Designing a minibinder against ThsB

A methionine on a helix of the Thoeris protein ThsB, a TIR-like domain-containing protein from Pseudomonadota, sits amid the hydrophobic side chains of an 86-residue minibinder. Every structure and every shift in binding described here comes from computation, not experiment.

Target sequence: MAYRNGNYTAFYVAEPFNPSALGAHATKDFQYYNTLRMWKGADVAFPFVDSHDKTYSVRDGSDWEFTLKPRLRERLRSSKNIVLILSSITANSRALREEVDYGINDQGLPVIVIYPEYSTKESLLVNGSLKQEVKNLWDNLPVFRDSMDKVPTLHVPMNKELIKTSLQDSDFMVGSKKAPGIFRYNP

Starting binder: NKEIKKIFEKFLEQLKKFFKKHGDSEAAKRLYKQIKSLFPVFVEEFKEADSSNKEKFLKIFIKIVLDLIKDFLKSEERRKKKKKGR

The predicted pose of the binder on its target:
Amino acid sequence: MAYRNGNYTAFYVAEPFNPSALGAHATKDFQYYNTLRMWKGADVAFPFVDSHDKTYSVRDGSDWEFTLKPRLRERLRSSKNIVLILSSITANSRALREEVDYGINDQGLPVIVIYPEYSTKESLLVNGSLKQEVKNLWDNLPVFRDSMDKVPTLHVPMNKELIKTSLQDSDFMVGSKKAPGIFRYNP
Amino acid sequence: NKEIKKIFEKFLEQLKKFFKKHGDSEAAKRLYKQIKSLFPVFVEEFKEADSSNKEKFLKIFIKIVLDLIKDFLKSEERRKKKKKGR
């Protein structure tokens, strides 16, 4: 019965969760998540199985320990990987820390890292390796930076076809994952 | 095509009315920017969408926007309760 089918999208939402301004504290990263939803909506062949599918619940005033944390953990337990949206505005929020920590360190989930400020695979790379400015983004989320060596991570630009390919790749699904390492698509 | 246009025009009218009523706060301005930023992606994907899927896609786009509005309204309701604070 425990079937892992979902792509758990992890993205920054501004903190603290302010009940009166939660939509206003939604970030540019939330917009990139909604782009994935639109790609799926426009194209049935787009292989995004959104772990937030039934409801994305923006948590205004909800209790962290009794509501929010258990909910995100439940969704991660039914997911086959994490899709991490990591940009220059991504910050180290409590929810994002928990998603990454629980997803990697407890659940062993591979990570597909999307860099929304980059549109081509070449734009991520210098001499075949990730650019230093791309690697510097990991410092925005220290739990990811410090945990990423425990799972395979695949690093992609915000590019519909490359993301489609990544979401179909069983090497980055928990049940069939490859050994830990830093992966990217070569030119 | 006529049905799709009707759905979209009704949605735009409802959206205009919403921001006329709720558009004064910094929170509402940020919501507006977030919704506005989705339109170029919507237009591009709508053009590329299979003709049999265009209406379904429009409804999905509308749902995404309405979810953002619903979350904003929940936030505004709780803010008003906190300002009365007891």
């Amino acid at each position: 019965m425990a079937y892992r089918n979902g792509n758990y999208t992890a993205f920054y939402v501004a903190e603290p969760f302010n009940p009166s301004a939660l939509g206003a504290h939604a970030t540019k990263d939330f917009q990139y998540y909604n782009t994935l939803r639109m790609w799926k909506g426009a194209d049935v062949a787009f292989p995004f199985v959104d772990s937030h599918d039934k409801t994305y619940s923006v948590r205004d005033g909800s209790d962290w320990e009794f509501t929010l944390k258990p909910r995100l953990r439940e969704r991660l337990r039914s997911s086959k990987n994490i899709v991490l949206i990591l940009s220059s505005i991504t910050a180290n929020s409590r929810a994002l820390r928990e998603e990454v920590d629980y997803g990697i360190n407890d659940q062993g989930l591979p990570v597909i890292v999307i860099y929304p400020e980059y549109s081509t695979k070449e734009s991520l790379l210098v001499n075949g390796s990730l650019k230093q400015e791309v690697k510097n983004l990991w410092d925005n989320l220290p739990v990811f930076r410090d945990s990423m060596d425990k799972v395979p991570t695949l690093h992609v630009p915000m590019n519909k076809e490359l993301i489609k390919t990544s979401l179909q790749d069983s090497d980055f699904m928990v049940g069939s994952k490859k050994a830990p390492g830093i992966f990217r698509y070569n030119p | 095509n006529k049905e799709i246009k009707k759905i979209f025009e009704k949605f735009l009218e409802q959206l205009k009315k919403f921001f006329k009523k709720h558009g004064d706060s910094e929170a509402a301005k940020r919501l507006y920017k977030q919704i506005k930023s989705l339109f170029p992606v919507f237009v591009e994907e709508f053009k590329e969408a299979d003709s049999s899927n265009k209406e379904k896609f429009l409804k999905i786009f509308i749902k995404i926007v309405l979810d953002l509005i619903k979350d904003f309204l929940k936030s505004e309701e709780r803010r008003k309760k906190k300002k009365k604070g007891r």

That methionine is target Met38, initially surrounded by binder Leu38 and Val41 on helix 2 and Phe57, Phe61 and Ile64 on helix 3. Each round alters the working design, the best binder so far. Residues belong to the binder unless labelled as the target's.

Round 1. Combining Arg30 to Lys, Ile64 to Ala and Leu68 to Tyr is likely a major setback. Originally, Arg30 hydrogen-bonds to the target's Ala24 backbone, Ile64 lies against target Asn34, Arg37 and Met38, and Leu68 meets target Phe30. The variant has no reliable pose, though shrinking Ile64 may leave a cavity.

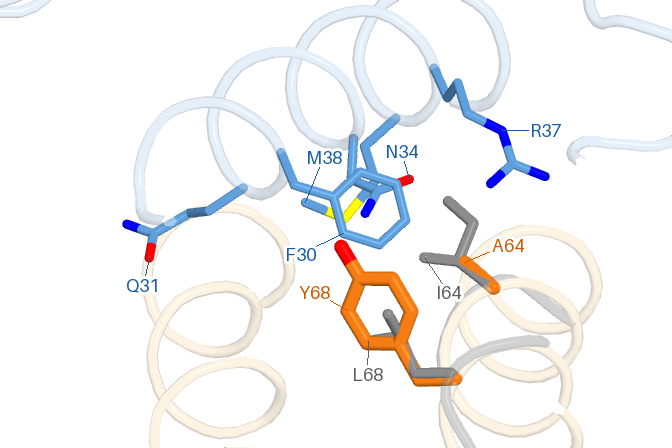
Leu68 to Tyr and Ile64 to Ala, overlaid on the earlier pose near target Phe30, Arg37 and Met38, with old side chains gray, new ones orange and target residues blue. Dashes in these pictures mark polar contacts in a single prediction; a bond that most other predictions lack is treated as absent in the text.

Round 2. With Asp71 to Arg and Lys82 to Ser, the complex is predicted to bind less tightly than the working design. Asp71 only grazes target Tyr56, Lys82 has no lasting partner, and the variant's placement is uncertain, so the contacts offer no explanation.

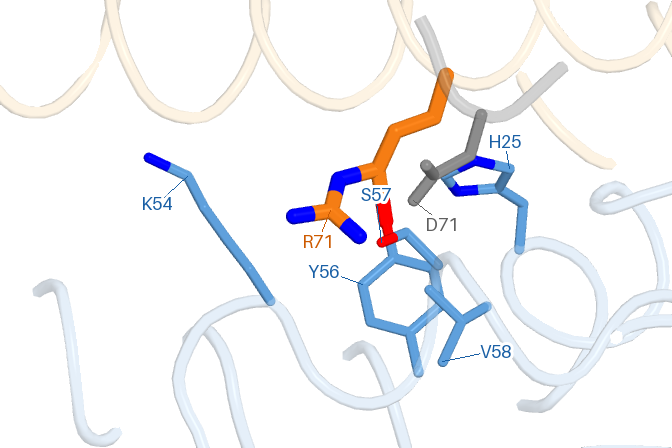
Asp71 to Arg near target His25 and Tyr56.

Round 3. Computed for Glu45 to Asn with Glu76 to Met: much weaker binding. Glu76 has no regular contact, whereas Glu45 touches target Trp39 and Ala42 and forms a salt bridge with target Lys160. No dependable pose emerges, but a shorter, neutral asparagine would forfeit that charge pairing.

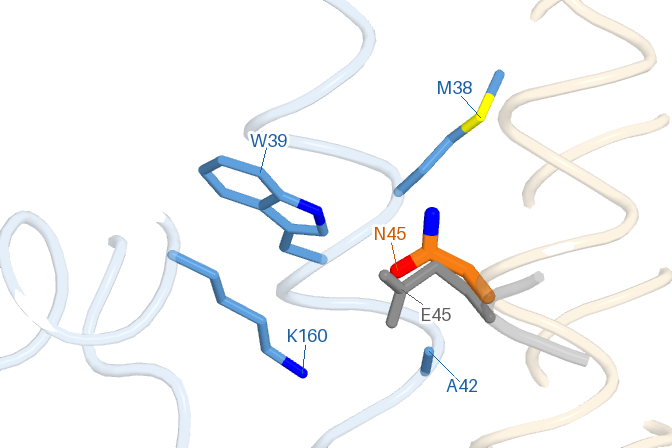
Glu45 to Asn near target Trp39 and Lys160.

Round 4. Predicted binding under Glu45 to Arg, Ala49 to Leu and Arg79 to Ile is severely impaired. Arg45 would bring positive charge toward target Lys160, and Leu49 would add bulk beside target Ala42; Arg79 has no steady contact to lose. With the pose unresolved, both explanations remain inferences.

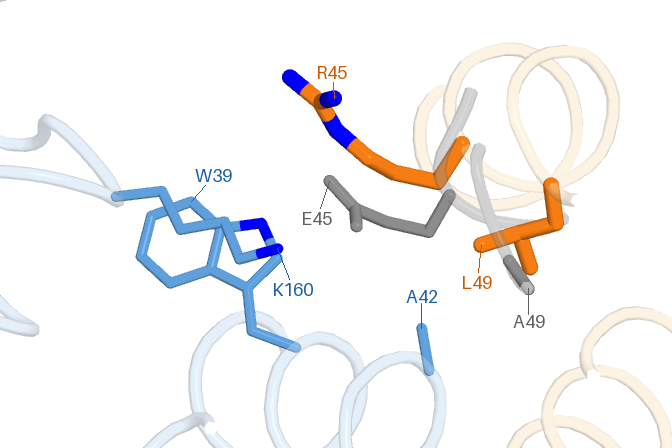
Glu45 to Arg and Ala49 to Leu near target Ala42 and Lys160.

Round 5. Together, Ala27 to His, Ser37 to Gly and Asp71 to Phe are likely an improvement. In a shifted pose, His27 hydrogen-bonds to the target's Ala21 backbone, and Gly37 uses its backbone to keep the bond Ser37 made with target Gln31. Phe71 settles against target His25 and Phe30, ring-bearing neighbours that plausibly suit it better than they do aspartate. All three carry forward, sharing the credit.

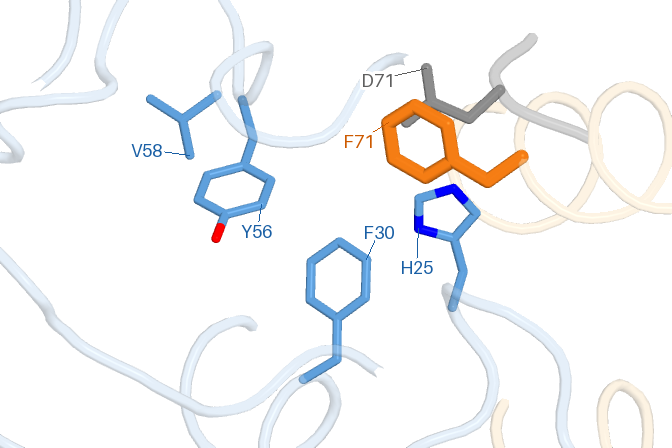
Asp71 to Phe near target His25, Phe30 and Tyr56.

Round 6. The Phe57 to Met variant is expected to bind far less tightly than the working design. Methionine reaches the same target residues, Met38, Gly41 and Ala42, but contacts elsewhere rearrange, with Ile60 leaving target Gly41. A rigid, flat ring may support this patch better than a flexible chain.

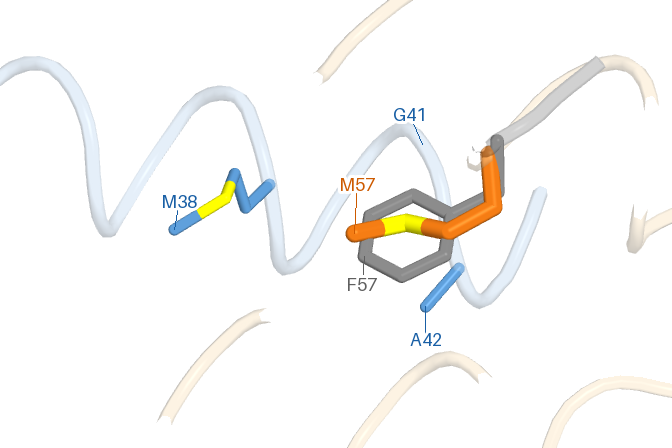
Phe57 to Met near target Met38, Gly41 and Ala42.

Round 7. Computed for Glu45 to Ile with Ile64 to Phe: a steep loss of binding. Ile45 still touches target Trp39 but cannot pair with target Lys160, while Phe64 trades target Asn34 for Met38. The binder shifts, and Gly37 and Leu38 lose target Gln31. Lost charge or added bulk could be responsible.

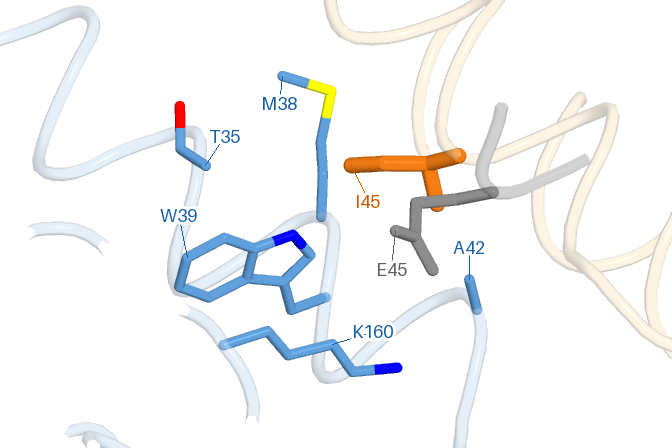
Glu45 to Ile near target Met38, Trp39 and Lys160.

Round 8. Modelled binding under His27 to Glu, Gln34 to Ser and Val41 to Ile is impaired. Glu27 moves its contact from target Ala21 to His25, and Ile41 keeps valine's partners. Serine, however, seems too short to preserve Gln34's hydrogen bonds to the backbone of target His25 and Thr27, a possible cause.

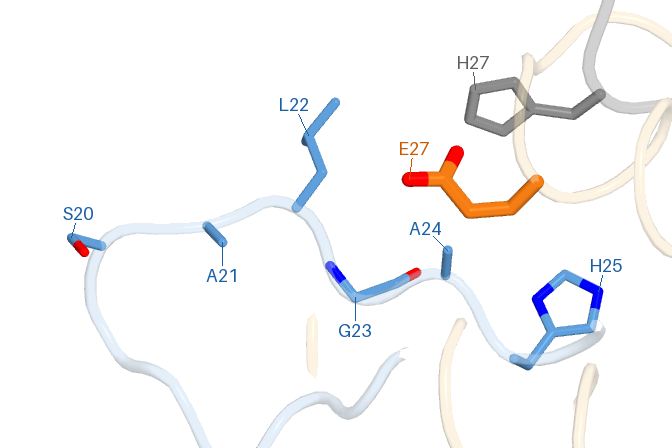
His27 to Glu near target Ala21 and His25.

Round 9. Lys82 to Glu is likely a wash. Lysine's packing and backbone hydrogen bond at target Phe17 disappear, as do the hydrogen bonds from His27 and Gly37, suggesting that these contacts contribute little here. The working design stays.

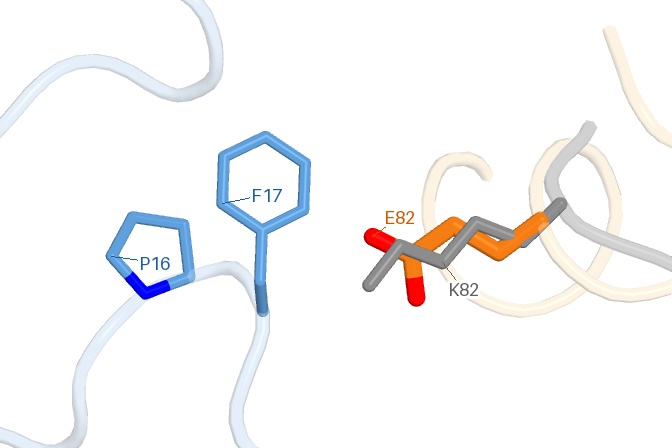
Lys82 to Glu near target Pro16 and Phe17.

Round 10. With Val41 to Gly, Ala49 to Val and Phe57 to Ile, the modelled complex binds far less tightly. No trustworthy pose results. Val41 and Phe57 both cover target Met38, so shrinking them probably strips the hydrophobic centre, while Val49 may crowd target Ala42.

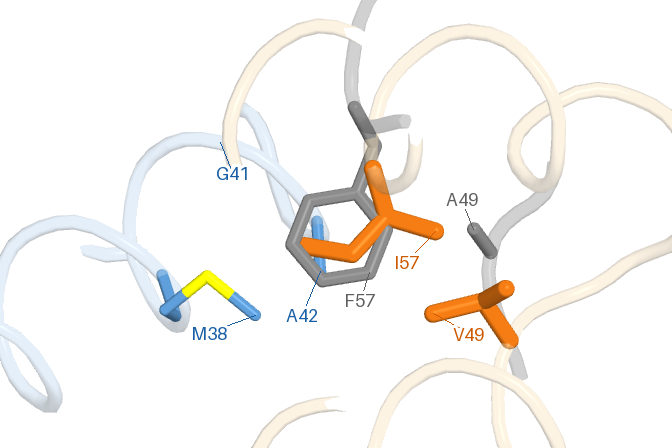
Phe57 to Ile and Ala49 to Val near target Met38 and Ala42.

Round 11. Computed for Val41 to Leu with Phe71 to Glu: greatly weakened binding. The variant cannot be placed with confidence. Leucine may fit poorly where valine meets target Thr35 and Met38, and glutamate replaces the ring lying against target His25 and Phe30 with a charge.

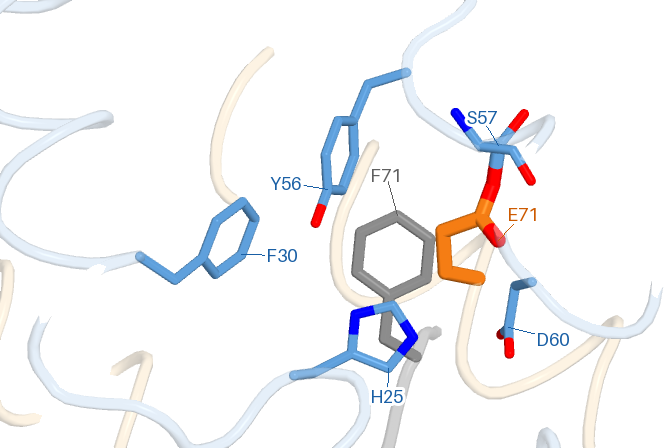
Phe71 to Glu near target His25, Phe30 and Asp60.

Round 12. Binding under Ile60 to Glu is predicted to suffer. Isoleucine rests on target Gly41, which glutamate hardly reaches, and Glu45 loses target Ala42. Glycine leaves the helix surface exposed, and a nonpolar side chain presumably covers it better than a carboxylate.

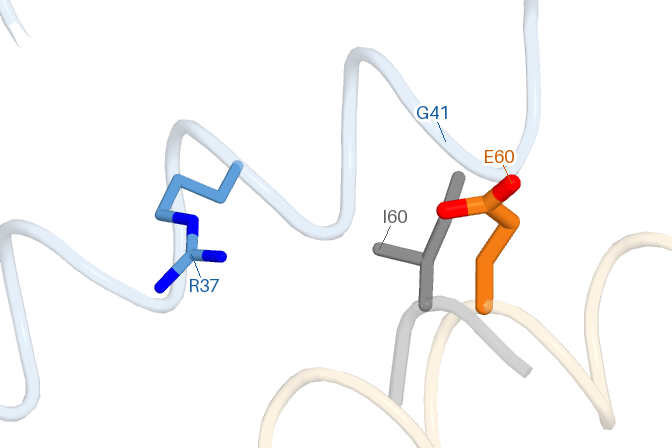
Ile60 to Glu near target Arg37 and Gly41.

Round 13. Pairing Leu38 to Phe with Lys74 to Gly is likely a serious setback. Phe38 keeps target Gln31 but exchanges target Met38 for Asn34, and the shifted pose separates Phe71 from target His25. Position 74 only brushes target Asp60 either way, although glycine could destabilize helix 3.

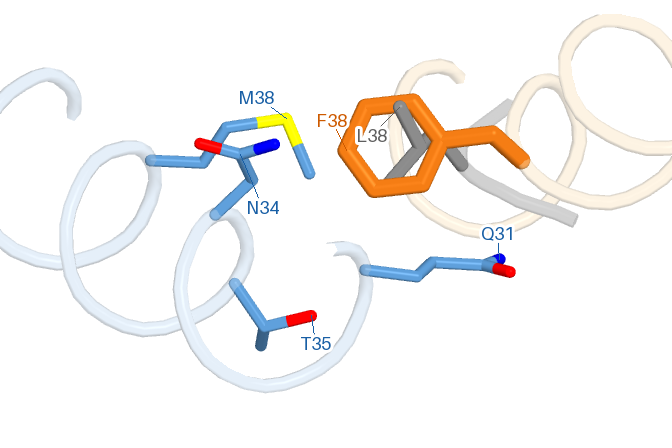
Leu38 to Phe near target Gln31, Asn34 and Met38.

Round 14. The variant carrying Glu45 to Gln and Ala49 to Phe is predicted to bind much less tightly than the working design. Glutamine keeps glutamate's length without the charge that attracts target Lys160, and phenylalanine adds bulk near target Ala42. No credible pose helps separate the two.

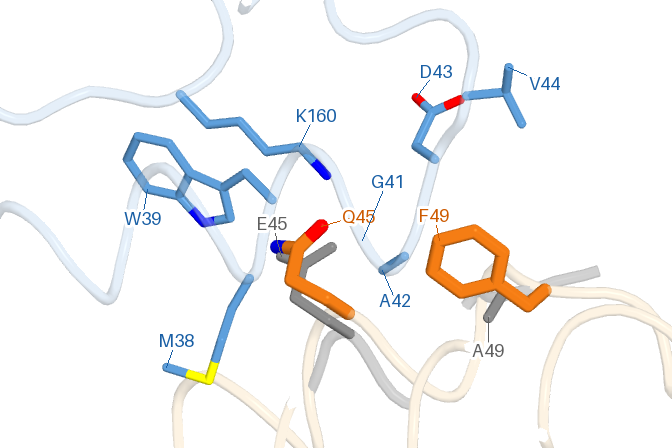
Glu45 to Gln and Ala49 to Phe, overlaid on the earlier pose near target Ala42 and Lys160.

Round 15. Computed for Ala49 to Phe alone: much weaker binding. This loop residue now presses against target Ala42, which alanine only skims, while His27 loses its bond to target Ala21. The extra contact may be crowding. Since this substitution suffices for a large loss, round 14 says little about Gln45.

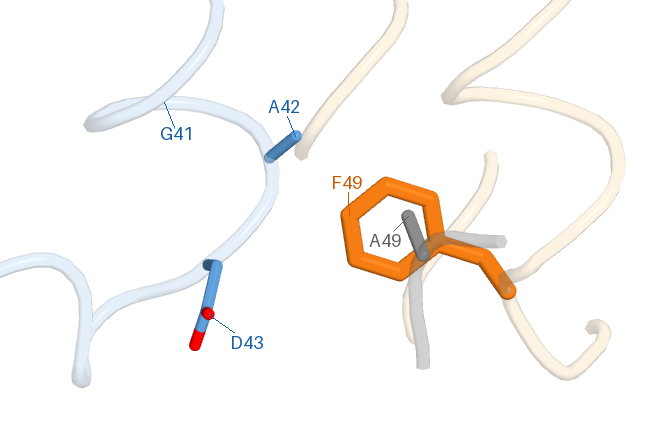
Ala49 to Phe near target Gly41, Ala42 and Asp43.

Round 16. Predicted binding under Arg30 to Val and Asp67 to Glu is improved. As the pose shifts, position 30 moves from target Leu22 to Thr27. Glu67 forms a salt bridge with target Arg37, which Asp67 scarcely reaches in the working design, so the extra methylene may supply useful length. Both carry forward, their contributions unseparated.

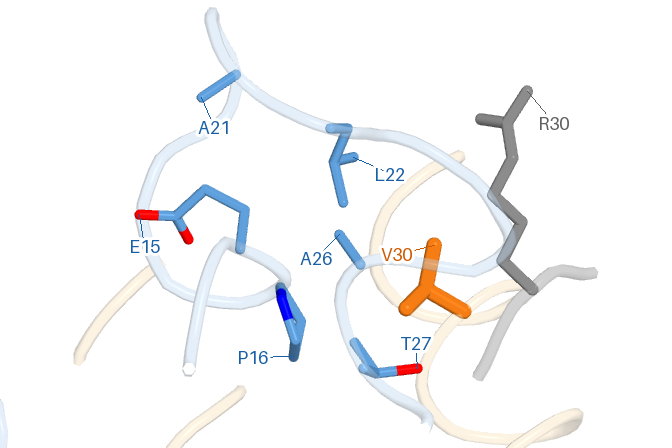
Arg30 to Val near target Leu22, Ala26 and Thr27.

Round 17. Asn53 to Arg is likely an improvement. Asparagine hydrogen-bonds to the backbone of target Gly41 and Ala42, whereas arginine keeps only the former. The binder shifts, bringing Val30 against target Ala26 and Glu45 against target Lys160. The gain may reflect this reseating, or positive charge suiting the carbonyls at a helix end. Arg53 joins the working design.

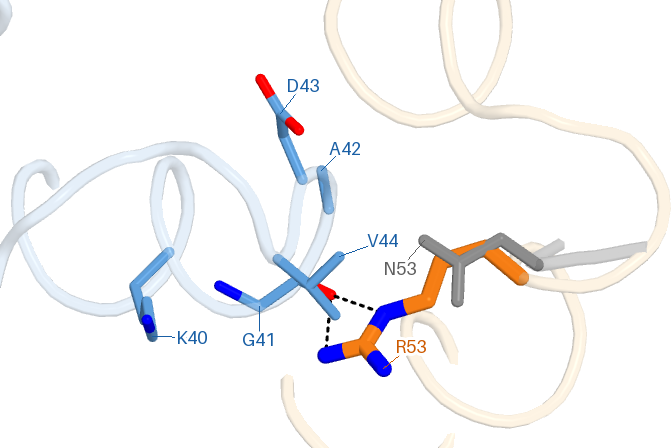
Asn53 to Arg near target Gly41, Ala42 and Asp43.

Round 18. With Lys74 to Ile and Lys82 to Glu, the complex is expected to bind about as tightly as the working design. Position 74 remains at the fringe of target Asp60, and position 82 gives up only a glancing touch on target Pro19. Neither substitution is kept.

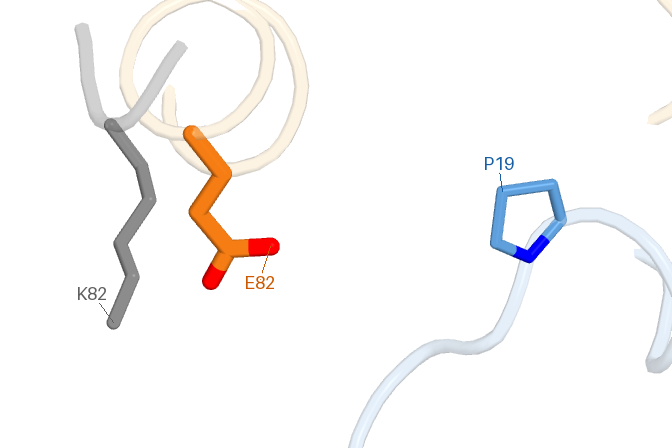
Lys82 to Glu near target Pro19.

The best design comes from round 17 and carries His27, Val30, Gly37, Arg53, Glu67 and Phe71. It has a confidently modelled interface and is predicted to bind far better than the starting binder.

Final binder: NKEIKKIFEKFLEQLKKFFKKHGDSEHAKVLYKQIKGLFPVFVEEFKEADSSRKEKFLKIFIKIVLELIKFFLKSEERRKKKKKGR

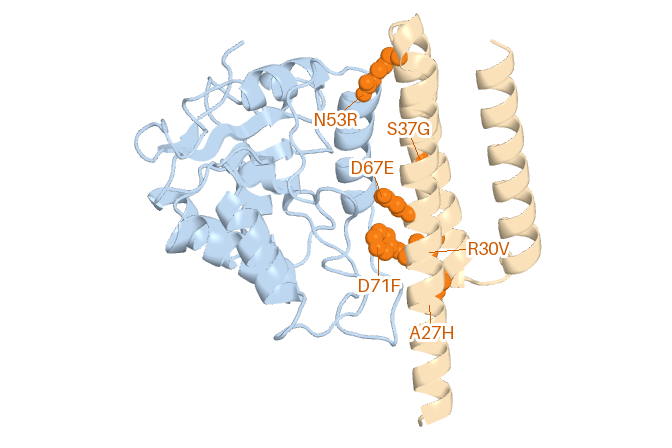
The final complex, target pale blue and binder pale orange, with side chains that differ from the start as orange spheres.

The predictions favor a closely fitted hydrophobic centre: Leu38, Val41, Phe57 and Phe61 around target Met38, Ile60 on target Gly41, and Ile64 against target Asn34 and Arg37. Nearby, they favor Leu68 and an aromatic residue at 71 against target Phe30. Around this centre, the preferred design places glutamates at 45 and 67 opposite target Lys160 and Arg37, with Gln34 and Arg53 hydrogen-bonding to the target's backbone. Position 82 appears tolerant.

The clearest things to avoid, each tested alone, are methionine at 57, glutamate at 60 and phenylalanine at 49. Evidence from combined substitutions is less direct, but it also argues against removing the charge at 45, returning a charge to 71, or resizing the side chains around target Met38.